# Designing a nanobody against Maritimibacter acetolactate synthase

The target is acetolactate synthase from Maritimibacter, possibly a single domain of it: MLAAFAASLALPAVAQEEIALPSGSAVTYHDFIWGEPGPAGLTIRFRFLDPELPGRKDAEGVIDATEDTQYLCEFFALERIASTGPQPKQIVISISDRPVEFGEPDPDVTQIFEAYSYRDGTCIWEMF

The starting binder is a nanobody, numbered sequentially rather than by an antibody scheme: EVQLVESGGRLVRTGGSLRLSCAASGFVSGIYVMGWFRQAPGKEREVVAAIKIRRGITTHASFVKGRFTISRDNAKNTVYLQMNSLKPEDTAVYYCAARRAVPDDGDDWYNYWGQGTQVTVSS

The predicted pose of the binder on its target:
Amino acid sequence: MLAAFAASLALPAVAQEEIALPSGSAVTYHDFIWGEPGPAGLTIRFRFLDPELPGRKDAEGVIDATEDTQYLCEFFALERIASTGPQPKQIVISISDRPVEFGEPDPDVTQIFEAYSYRDGTCIWEMF
Amino acid sequence: EVQLVESGGRLVRTGGSLRLSCAASGFVSGIYVMGWFRQAPGKEREVVAAIKIRRGITTHASFVKGRFTISRDNAKNTVYLQMNSLKPEDTAVYYCAARRAVPDDGDDWYNYWGQGTQVTVSS
Repeated sequence: MLAAFAASLALPAVAQEEIALPSGSAVTYHDFIWGEPGPAGLTIRFRFLDPELPGRKDAEGVIDATEDTQYLCEFFALERIASTGPQPKQIVISISDRPVEFGEPDPDVTQIFEAYSYRDGTCIWEMF
Repeated sequence: EVQLVESGGRLVRTGGSLRLSCAASGFVSGIYVMGWFRQAPGKEREVVAAIKIRRGITTHASFVKGRFTISRDNAKNTVYLQMNSLKPEDTAVYYCAARRAVPDDGDDWYNYWGQGTQVTVSS
């Protein structure tokens, strides 16, 4: 008895629909990373692209995407981790201006990310 | 380039209160999150509380159950941890940590760490 769910799906070519965000910005869904543990245990990472992300930096180089990443967690990620299979302890939402290889930092890429736990349909911002 | 200095750790009795401070200096623009971690003898380091510097949004570990409160003083580049109703199990070295908006190493969620300050809670 076991239900081992490997992330074995090759994603089909999908229309690159923009997802409108509370800030007025938009992203496209890129991919997910599953099975690589995070500091709080089993983690799923949903990664999004926004080529305009560098332009969101303020004078101190900060991008405040608090509402956007919360929205993506609650309205994109939660439905995709619904009641089948192992439940992650942590959801990570990332937005980058272009694709990056997981685990290989690129200082020329603008990227933000946030981690969440979840309860009763709500994502709860967590520091890890 | 960024230095974090904790202060305020000391010996207190069970039920007591203590306020820790973490002052950030150097190139502090771009710091996005600051937080407190702790490590007790024989245990792994664990998160206690964190704050998004710009918005003031906070999170606290469940094991502190409203006893601890993180806050920030905008003028001083300082975060605080107010610790109330202290218990012996709160005994640990408490570390301040900070994260910029853009990671500069792939696996490191926090770019900068303080040296730690000892909190000891006696029976």

Every structure and every change in binding described here is a computational prediction, and none has been checked by measurement.

## Design 1: P103I

Suppose you are deciding whether to order the P103I variant. Does it bind better or worse than the starting nanobody?

Prediction: Better; binding improves.

In the binder's CDR3 loop, P103 rests against target F113. Isoleucine only brushes target Q111 and F113, so side-chain contacts do not explain the gain. Replacing proline frees the backbone and restores an amide hydrogen, which may help the loop settle. P103I is carried forward.

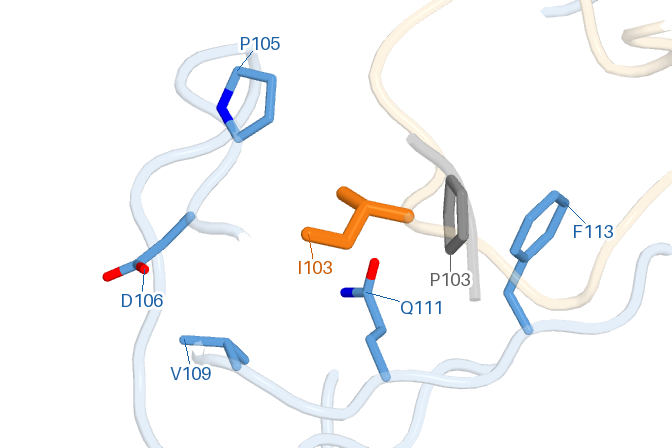
P103I near target Q111 and F113, with the old side chain in gray, the new one in orange and target residues in blue. Throughout, dashed lines are the polar contacts of just the one model drawn; the text follows the consensus of the predictions, so the two can differ.

## Design 2: R99A

If you try R99A, what do you anticipate for binding?

Prediction: Essentially no change.

The CDR3 arginine lies against target M127, whereas alanine has no stable partner. Elsewhere, binder D105 comes to rest on target F113. The arginine's contact seems either dispensable or offset by this new one. R99 stays.

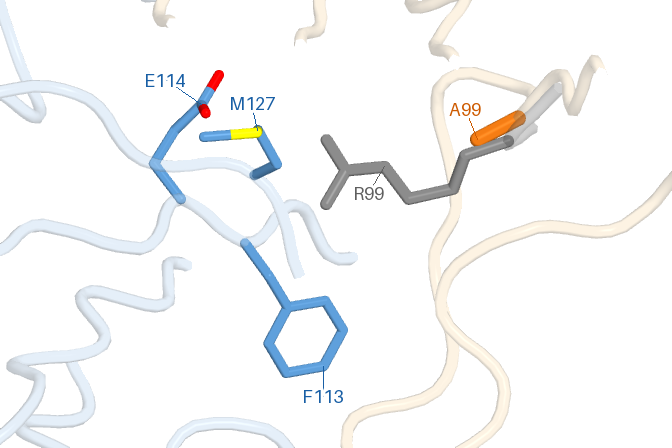
R99A with target F113, E114 and M127.

## Design 3: I51F+K52F+D107K+W109D

Does I51F+K52F+D107K+W109D bind less or more avidly than the best design so far?

Prediction: Far less avidly.

In CDR2, K52 hydrogen-bonds to target T66, forms a salt bridge with E114 and leans on W125, which binder I51 only grazes. In CDR3, D107 has no lasting contact, while W109 covers target P39, V92 and F113. The variant cannot be placed reliably on the target and is dropped. Losing lysine's polar bonds and putting aspartate on a hydrophobic patch are both plausible causes.

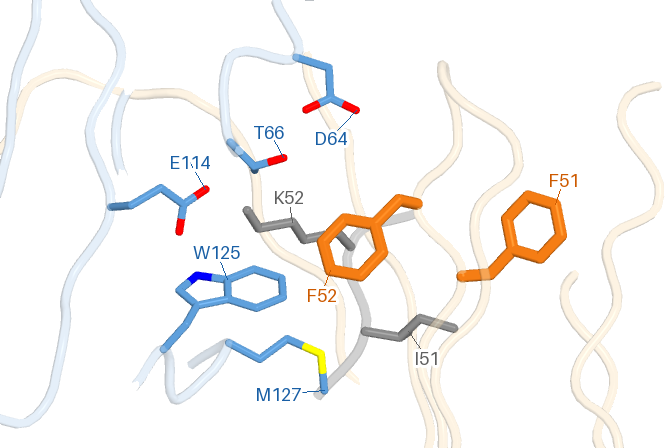
K52F and I51F with target D64, T66, E114, W125 and M127.

## Design 4: I51W+R99Y+D107S

Is the effect of I51W+R99Y+D107S on affinity positive, negative or null?

Prediction: Strongly negative.

No dependable bound arrangement emerges, and the design is set aside. The old contacts hardly explain this: binder I51 skims target W125, binder R99 meets target M127, and binder D107 has no stable partner. A bulky tryptophan might distort the base of CDR2.

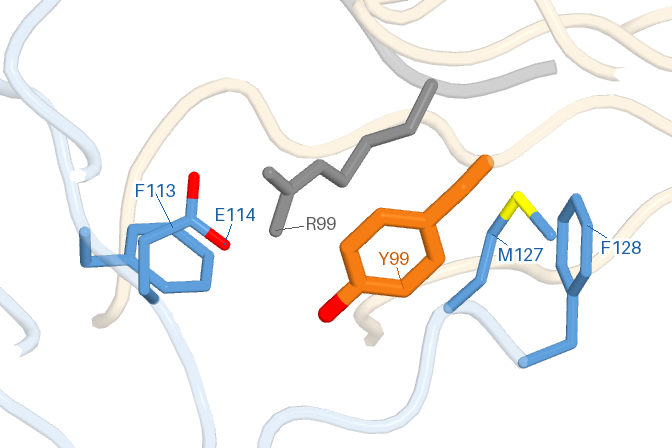
R99Y with target F113, E114, M127 and F128.

## Design 5: R99Y

If R99Y is the only difference from the best design so far, does binding remain the same?

Prediction: Yes, it remains about the same.

Tyrosine keeps the contact with target M127 and adds F113. Binder V47 and T59 also reach target F128, and binder D104 reaches target R45, without evident benefit. R99 stays. Since R99Y alone is tolerated, the decline in Design 4 probably involves I51W, D107S or the combination.

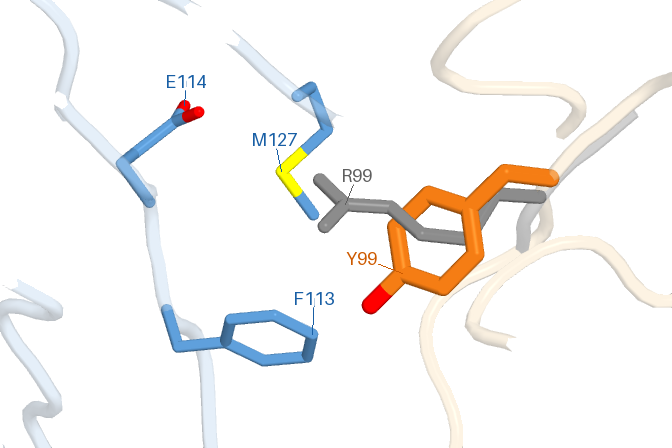
R99Y with target F113, E114 and M127.

## Design 6: K52L+T59P+R99W

You are considering K52L+T59P+R99W. Does it bind better or worse than the best design so far?

Prediction: Much worse; binding drops sharply.

Binder T59, in CDR2, sits against target W125 and hydrogen-bonds to its backbone. Proline cannot donate a hydrogen bond, and leucine cannot reproduce K52's bonds to target T66 and E114. Tryptophan meanwhile adds bulk beside target M127. Any of these could contribute, but the modelled complex is too uncertain to show new contacts. None is kept.

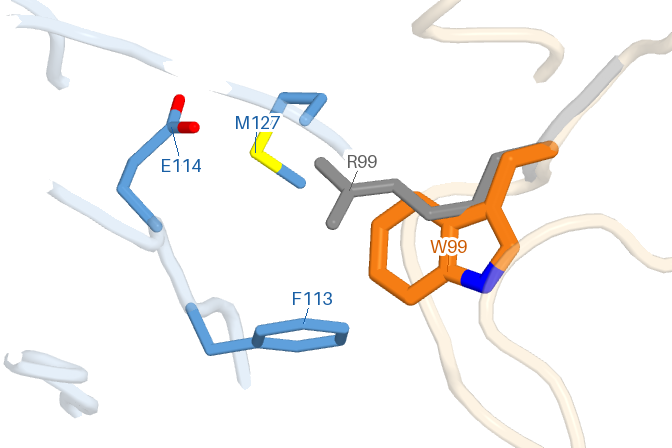
R99W laid onto the earlier pose, with target F113, E114 and M127.

## Design 7: S29K+R55K+D107M

What would you expect from S29K+R55K+D107M?

Prediction: A decline in binding.

In CDR2, R55 forms salt bridges with target D64 and E67; lysine retains only the D64 bridge. In CDR1, K29 meets target E60 more fully than serine does, and binder Y32 gains a hydrogen bond to target D64. Binder position 107 remains unengaged. The lost bridge might matter, but its effect is not isolated. The design is discarded.

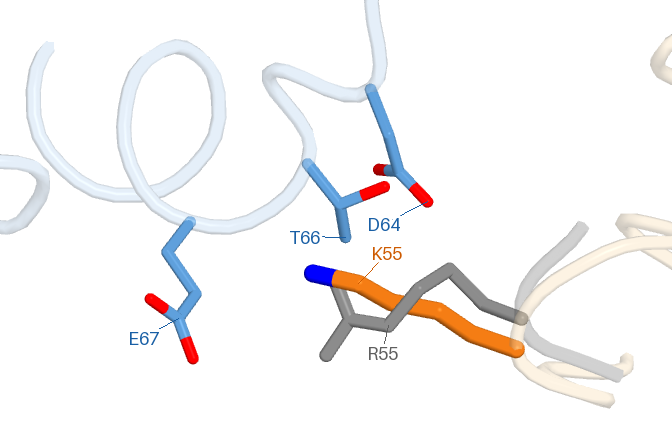
R55K with target D64, T66 and E67.

## Design 8: A50M+R54M+W109L

Does A50M+R54M+W109L hold the target less or more tightly than the best design so far?

Prediction: Far less tightly.

In CDR2, the small A50 fits against target W125, and R54 pairs with target D58 while resting on V62. Methionine could crowd the first site and removes the charge at the second. Leucine offers less surface than W109 to target P39, V92 and F113. No credible binding mode remains to distinguish these explanations, and nothing is retained.

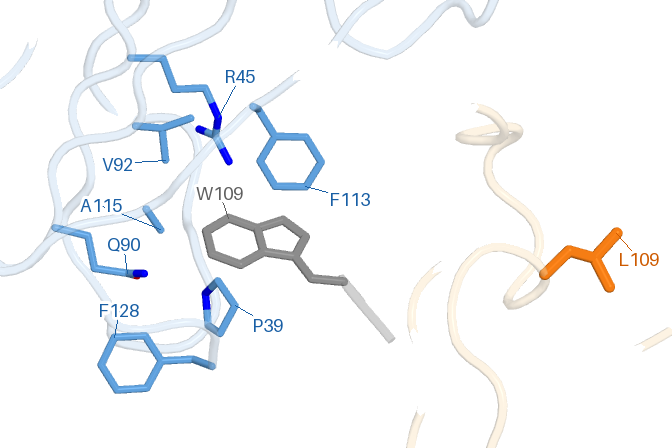
W109L laid onto the earlier pose, with target residues including P39, V92, F113 and F128.

## Design 9: Y32N+A50L+K52V+R54M

Does Y32N+A50L+K52V+R54M have a positive, negative or null effect on affinity?

Prediction: A large negative effect.

Y32, in CDR1, hydrogen-bonds to target E114. The CDR2 substitutions enlarge the side chain facing target W125 and remove the partners of target T66, E114 and D58. The variant has no trustworthy placement, perhaps because so much polar pairing disappears at once. It goes no further.

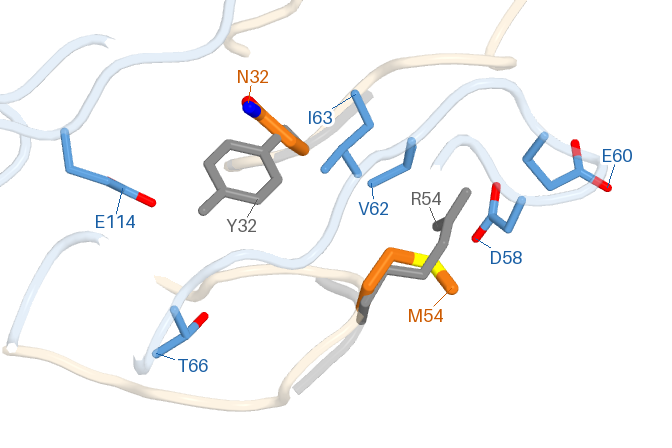
R54M and Y32N laid onto the earlier pose, with target residues including D58, E60, V62 and E114.

## Design 10: R54E+T59V+Y110H

With R54E+T59V+Y110H as the only changes, does binding stay the same?

Prediction: No, it decreases greatly.

Binder E54 gives up the bridge to target D58 and sits beside the similarly charged target E60. Binder V59 still touches target W125 but loses the backbone hydrogen bond, and H110, in CDR3, loses tyrosine's contacts with target M127 and F128.

The binder shifts: its R55 trades target D64 and E67 for D58, while its R99 and D104 find the target's M127 backbone and R45, respectively. Repulsion and lost anchoring probably combine. The design is dropped.

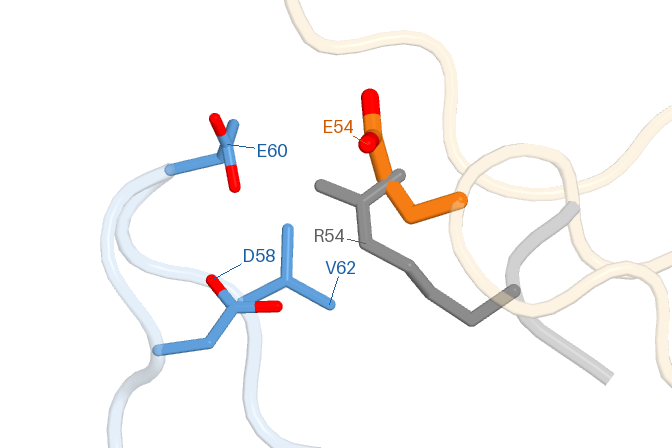
R54E with target D58, E60 and V62.

## Design 11: K52V+R99L+G106V

Before ordering K52V+R99L+G106V, would you expect better or worse binding than the best design so far?

Prediction: Far worse.

Valine cannot make K52's bonds to target T66 and E114. Binder R99 and G106, which respectively contact target M127 and graze R45, change too, and the resulting complex is unreliable. Every design replacing K52 has fared badly, which suggests that lysine matters, although it never changes alone. These substitutions are left behind.

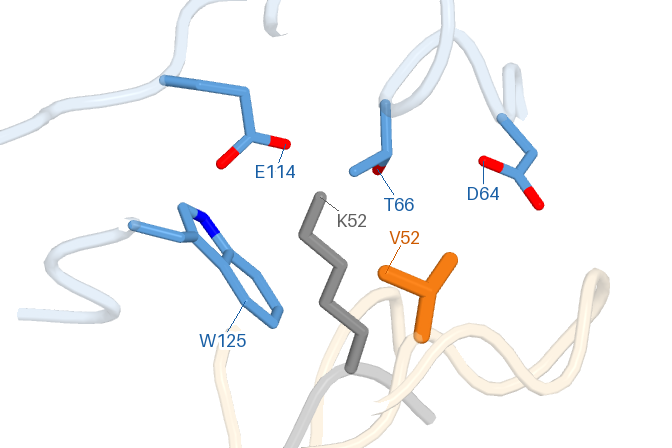
K52V with target D64, T66, E114 and W125.

## Design 12: S29F+D104T+G106P

If you try S29F+D104T+G106P, what happens to binding?

Prediction: An improvement.

Binder S29, D104 and G106 only skim target E60, Q111 and R45, respectively. Now F29 lies on target E60 and G61, T104 on target P107, and P106 on target F113. Binder Y32 also bonds to target D64, and framework F37 meets target M127. Fuller packing and a stiffer CDR3 may both help. The substitutions are carried forward together.

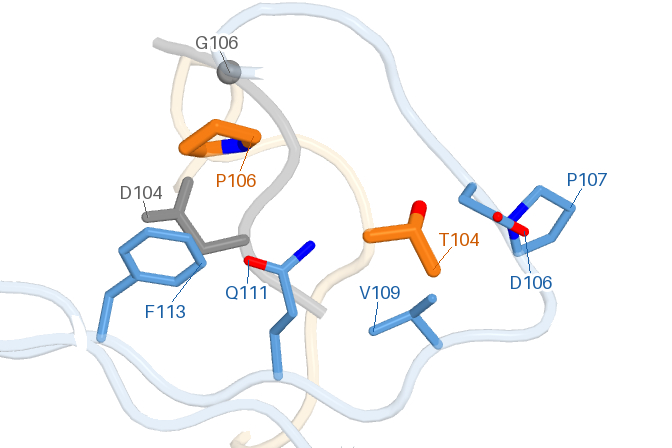
D104T and G106P, the old binder laid onto the new pose, with target residues including P107, Q111 and F113.

## Design 13: A101S

Does A101S bind less or more avidly than the best design so far?

Prediction: More avidly.

This CDR3 alanine rests on target V62. Serine keeps that contact and adds a hydrogen bond to the backbone of target I63. A small hydroxyl seems well suited to this loop, apparently outweighing the lost contacts of binder V102 with target T110 and binder W109 with target E114. A101S is kept.

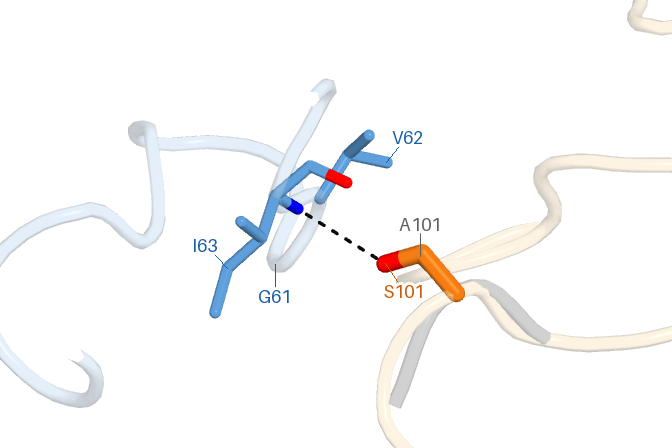
A101S with target G61, V62 and I63.

## Design 14: D107N

Is the effect of D107N on affinity positive, negative or null?

Prediction: Roughly null.

Unlike the unengaged aspartate, this CDR3 asparagine hydrogen-bonds to the backbone of target G103. Binder P106 also reaches that glycine, binder V102 regains target T110, and binder T104 pairs backbones with target D106. These additions bring no clear predicted gain, for reasons the contacts do not reveal. D107 stays.

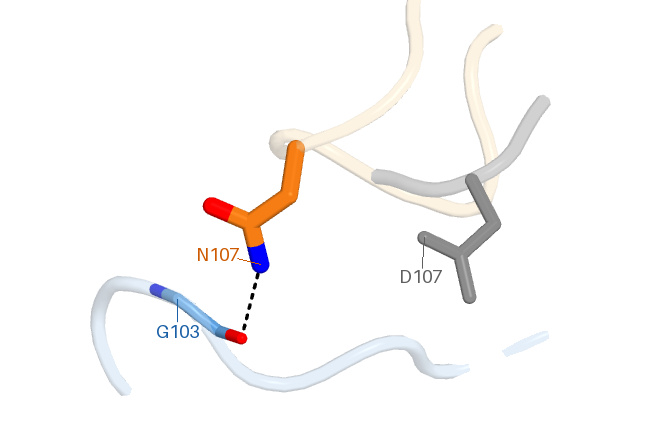
D107N, the old binder laid onto the new pose, with target G103.

## Design 15: I31M+T104W+P106L+W109D

If the best design so far receives I31M+T104W+P106L+W109D, is binding unchanged?

Prediction: No, it falls steeply.

Binder I31, in CDR1, lightly touches target V62, and binder T104 and P106 skim the target loop around P105 to V109. Binder W109 sits against target F113 and F128, aromatic residues that should suit aspartate poorly. That makes W109D a suspect, but the variant has no reliable placement and the other substitutions could contribute. None is adopted.

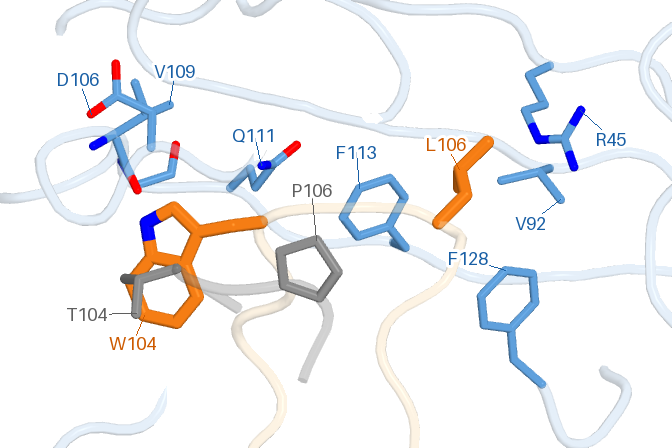
T104W and P106L laid onto the earlier pose, with target residues including D106, V109, Q111 and F113.

## Design 16: N111Q

You are weighing an order for N111Q. Does it bind better or worse than the best design so far?

Prediction: Neither; it is about the same.

Neither amide side chain engages the target steadily from this CDR3 position, which probably explains the tolerance. Binder V102 picks up target T110, and binder W109 picks up target E114 and A115, to little effect. N111 stays.

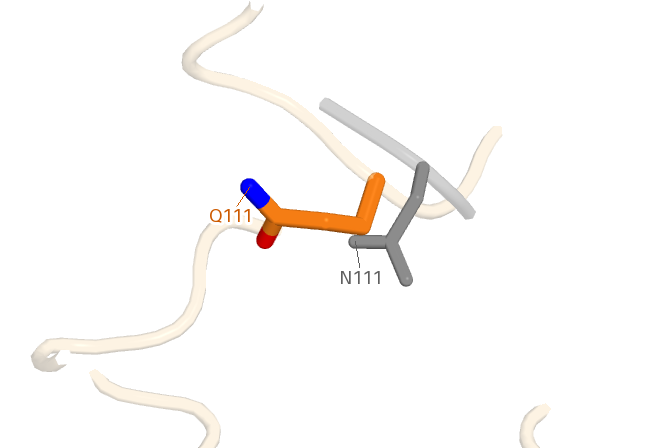
N111Q in the binder, with no target residue close enough to draw.

## Design 17: G30S+R55D+R100G+D107N

What outcome for binding do you anticipate from G30S+R55D+R100G+D107N?

Prediction: An improvement.

In CDR3, N107 bonds to the backbone of target G103, P106 gains target G103 and E104, and V102 gains target T110. Binder position 100 has no stable contact before or after, though glycine may let the loop adjust.

Much is also lost. In CDR1, S30 gives up glycine's backbone bond to target E60, only grazing E60 and V62. Binder D55 forfeits the bridges to target D64 and E67 and sits near D64's like charge. Binder K52 loses its bridge to target E114, while binder F29 and S101 leave target G61 and V62, respectively.

A better CDR3 fit may compensate, but D107N alone changes little, and the contacts do not fully explain the gain. All four substitutions are carried forward.

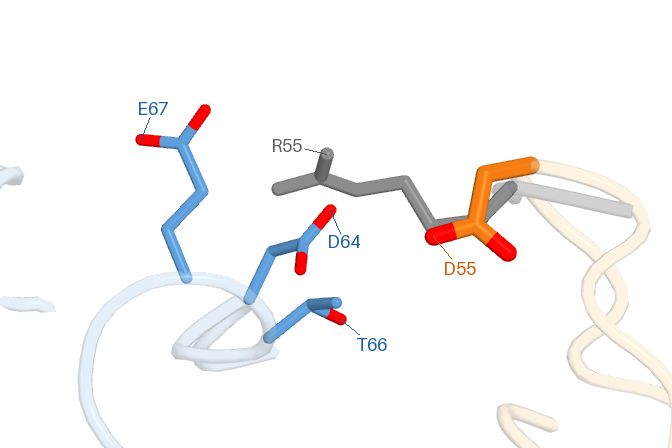
R55D with target D64, T66 and E67.

## Design 18: S101A

Does S101A bind less or more avidly than the best design so far?

Prediction: Far less avidly.

Binder S101 nestles against target I63 and hydrogen-bonds to its backbone. Alanine lacks the hydroxyl and makes only glancing contact with target V62, I63, Q111 and I112. Together with Design 13, this single reversal points to the hydrogen bond as important. S101 stays.

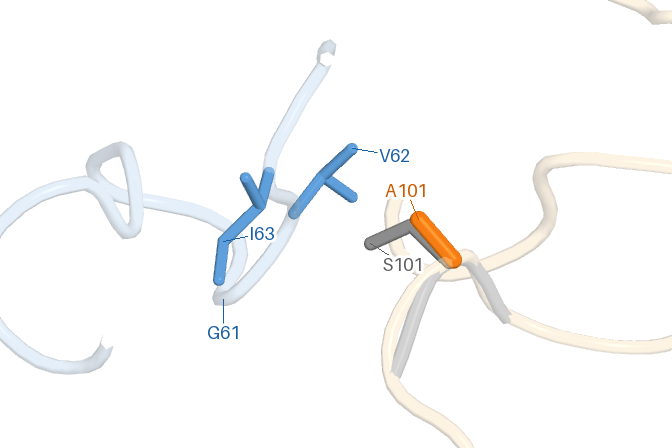
S101A with target G61, V62 and I63.

## The best design overall

Design 17 is the best, and is predicted to bind far better than the start, with a confidently modelled interface. It carries S29F+G30S+R55D+R100G+A101S+P103I+D104T+G106P+D107N.

Its sequence is: EVQLVESGGRLVRTGGSLRLSCAASGFVFSIYVMGWFRQAPGKEREVVAAIKIRDGITTHASFVKGRFTISRDNAKNTVYLQMNSLKPEDTAVYYCAARGSVITDPNDWYNYWGQGTQVTVSS

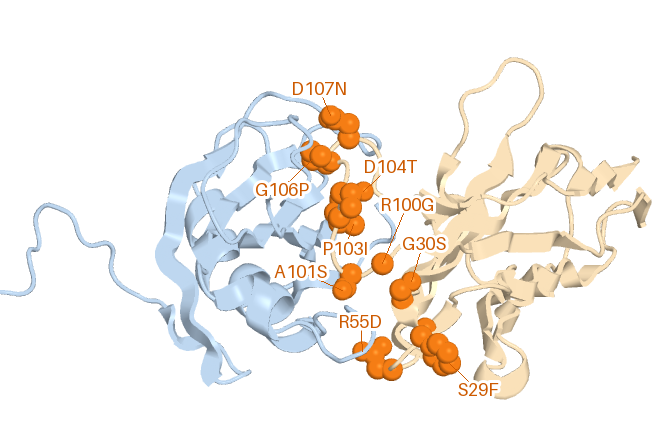
The final complex, with the target in pale blue, the binder in pale orange and side chains that differ from the start as orange spheres.

## What this target wants from a binder

The predictions most clearly favor two CDR3 residues, each tested alone: serine at 101, bonding to the target's I63 backbone, and isoleucine at 103, which in the final model pairs backbones with target Q111 and rests on F113. Binder F29, P106 and N107 fit against target loops, but their benefit appears only in combinations.

The predictions also favor keeping the hydrophobic contacts: aromatic W109 on target V92, F113 and F128, aromatic Y110 on target M127, and binder V33, F37, V47 and a small A50 around target W125 and M127. Polar support comes from binder Y32 and K52 at target T66, a positive R54 at target D58 and E60, and T59 at the target's W125 backbone. The case for these rests on modelled contacts and grouped substitutions.

Binder positions 99 and 111 tolerate the single substitutions tried, and 55 need not be positive. The predictions argue against acidic residues at binder 54 or 109, hydrophobic replacements for K52, losing the hydroxyl at 59 or 101, and added bulk at 50 or 51, though only the effect at 101 is isolated.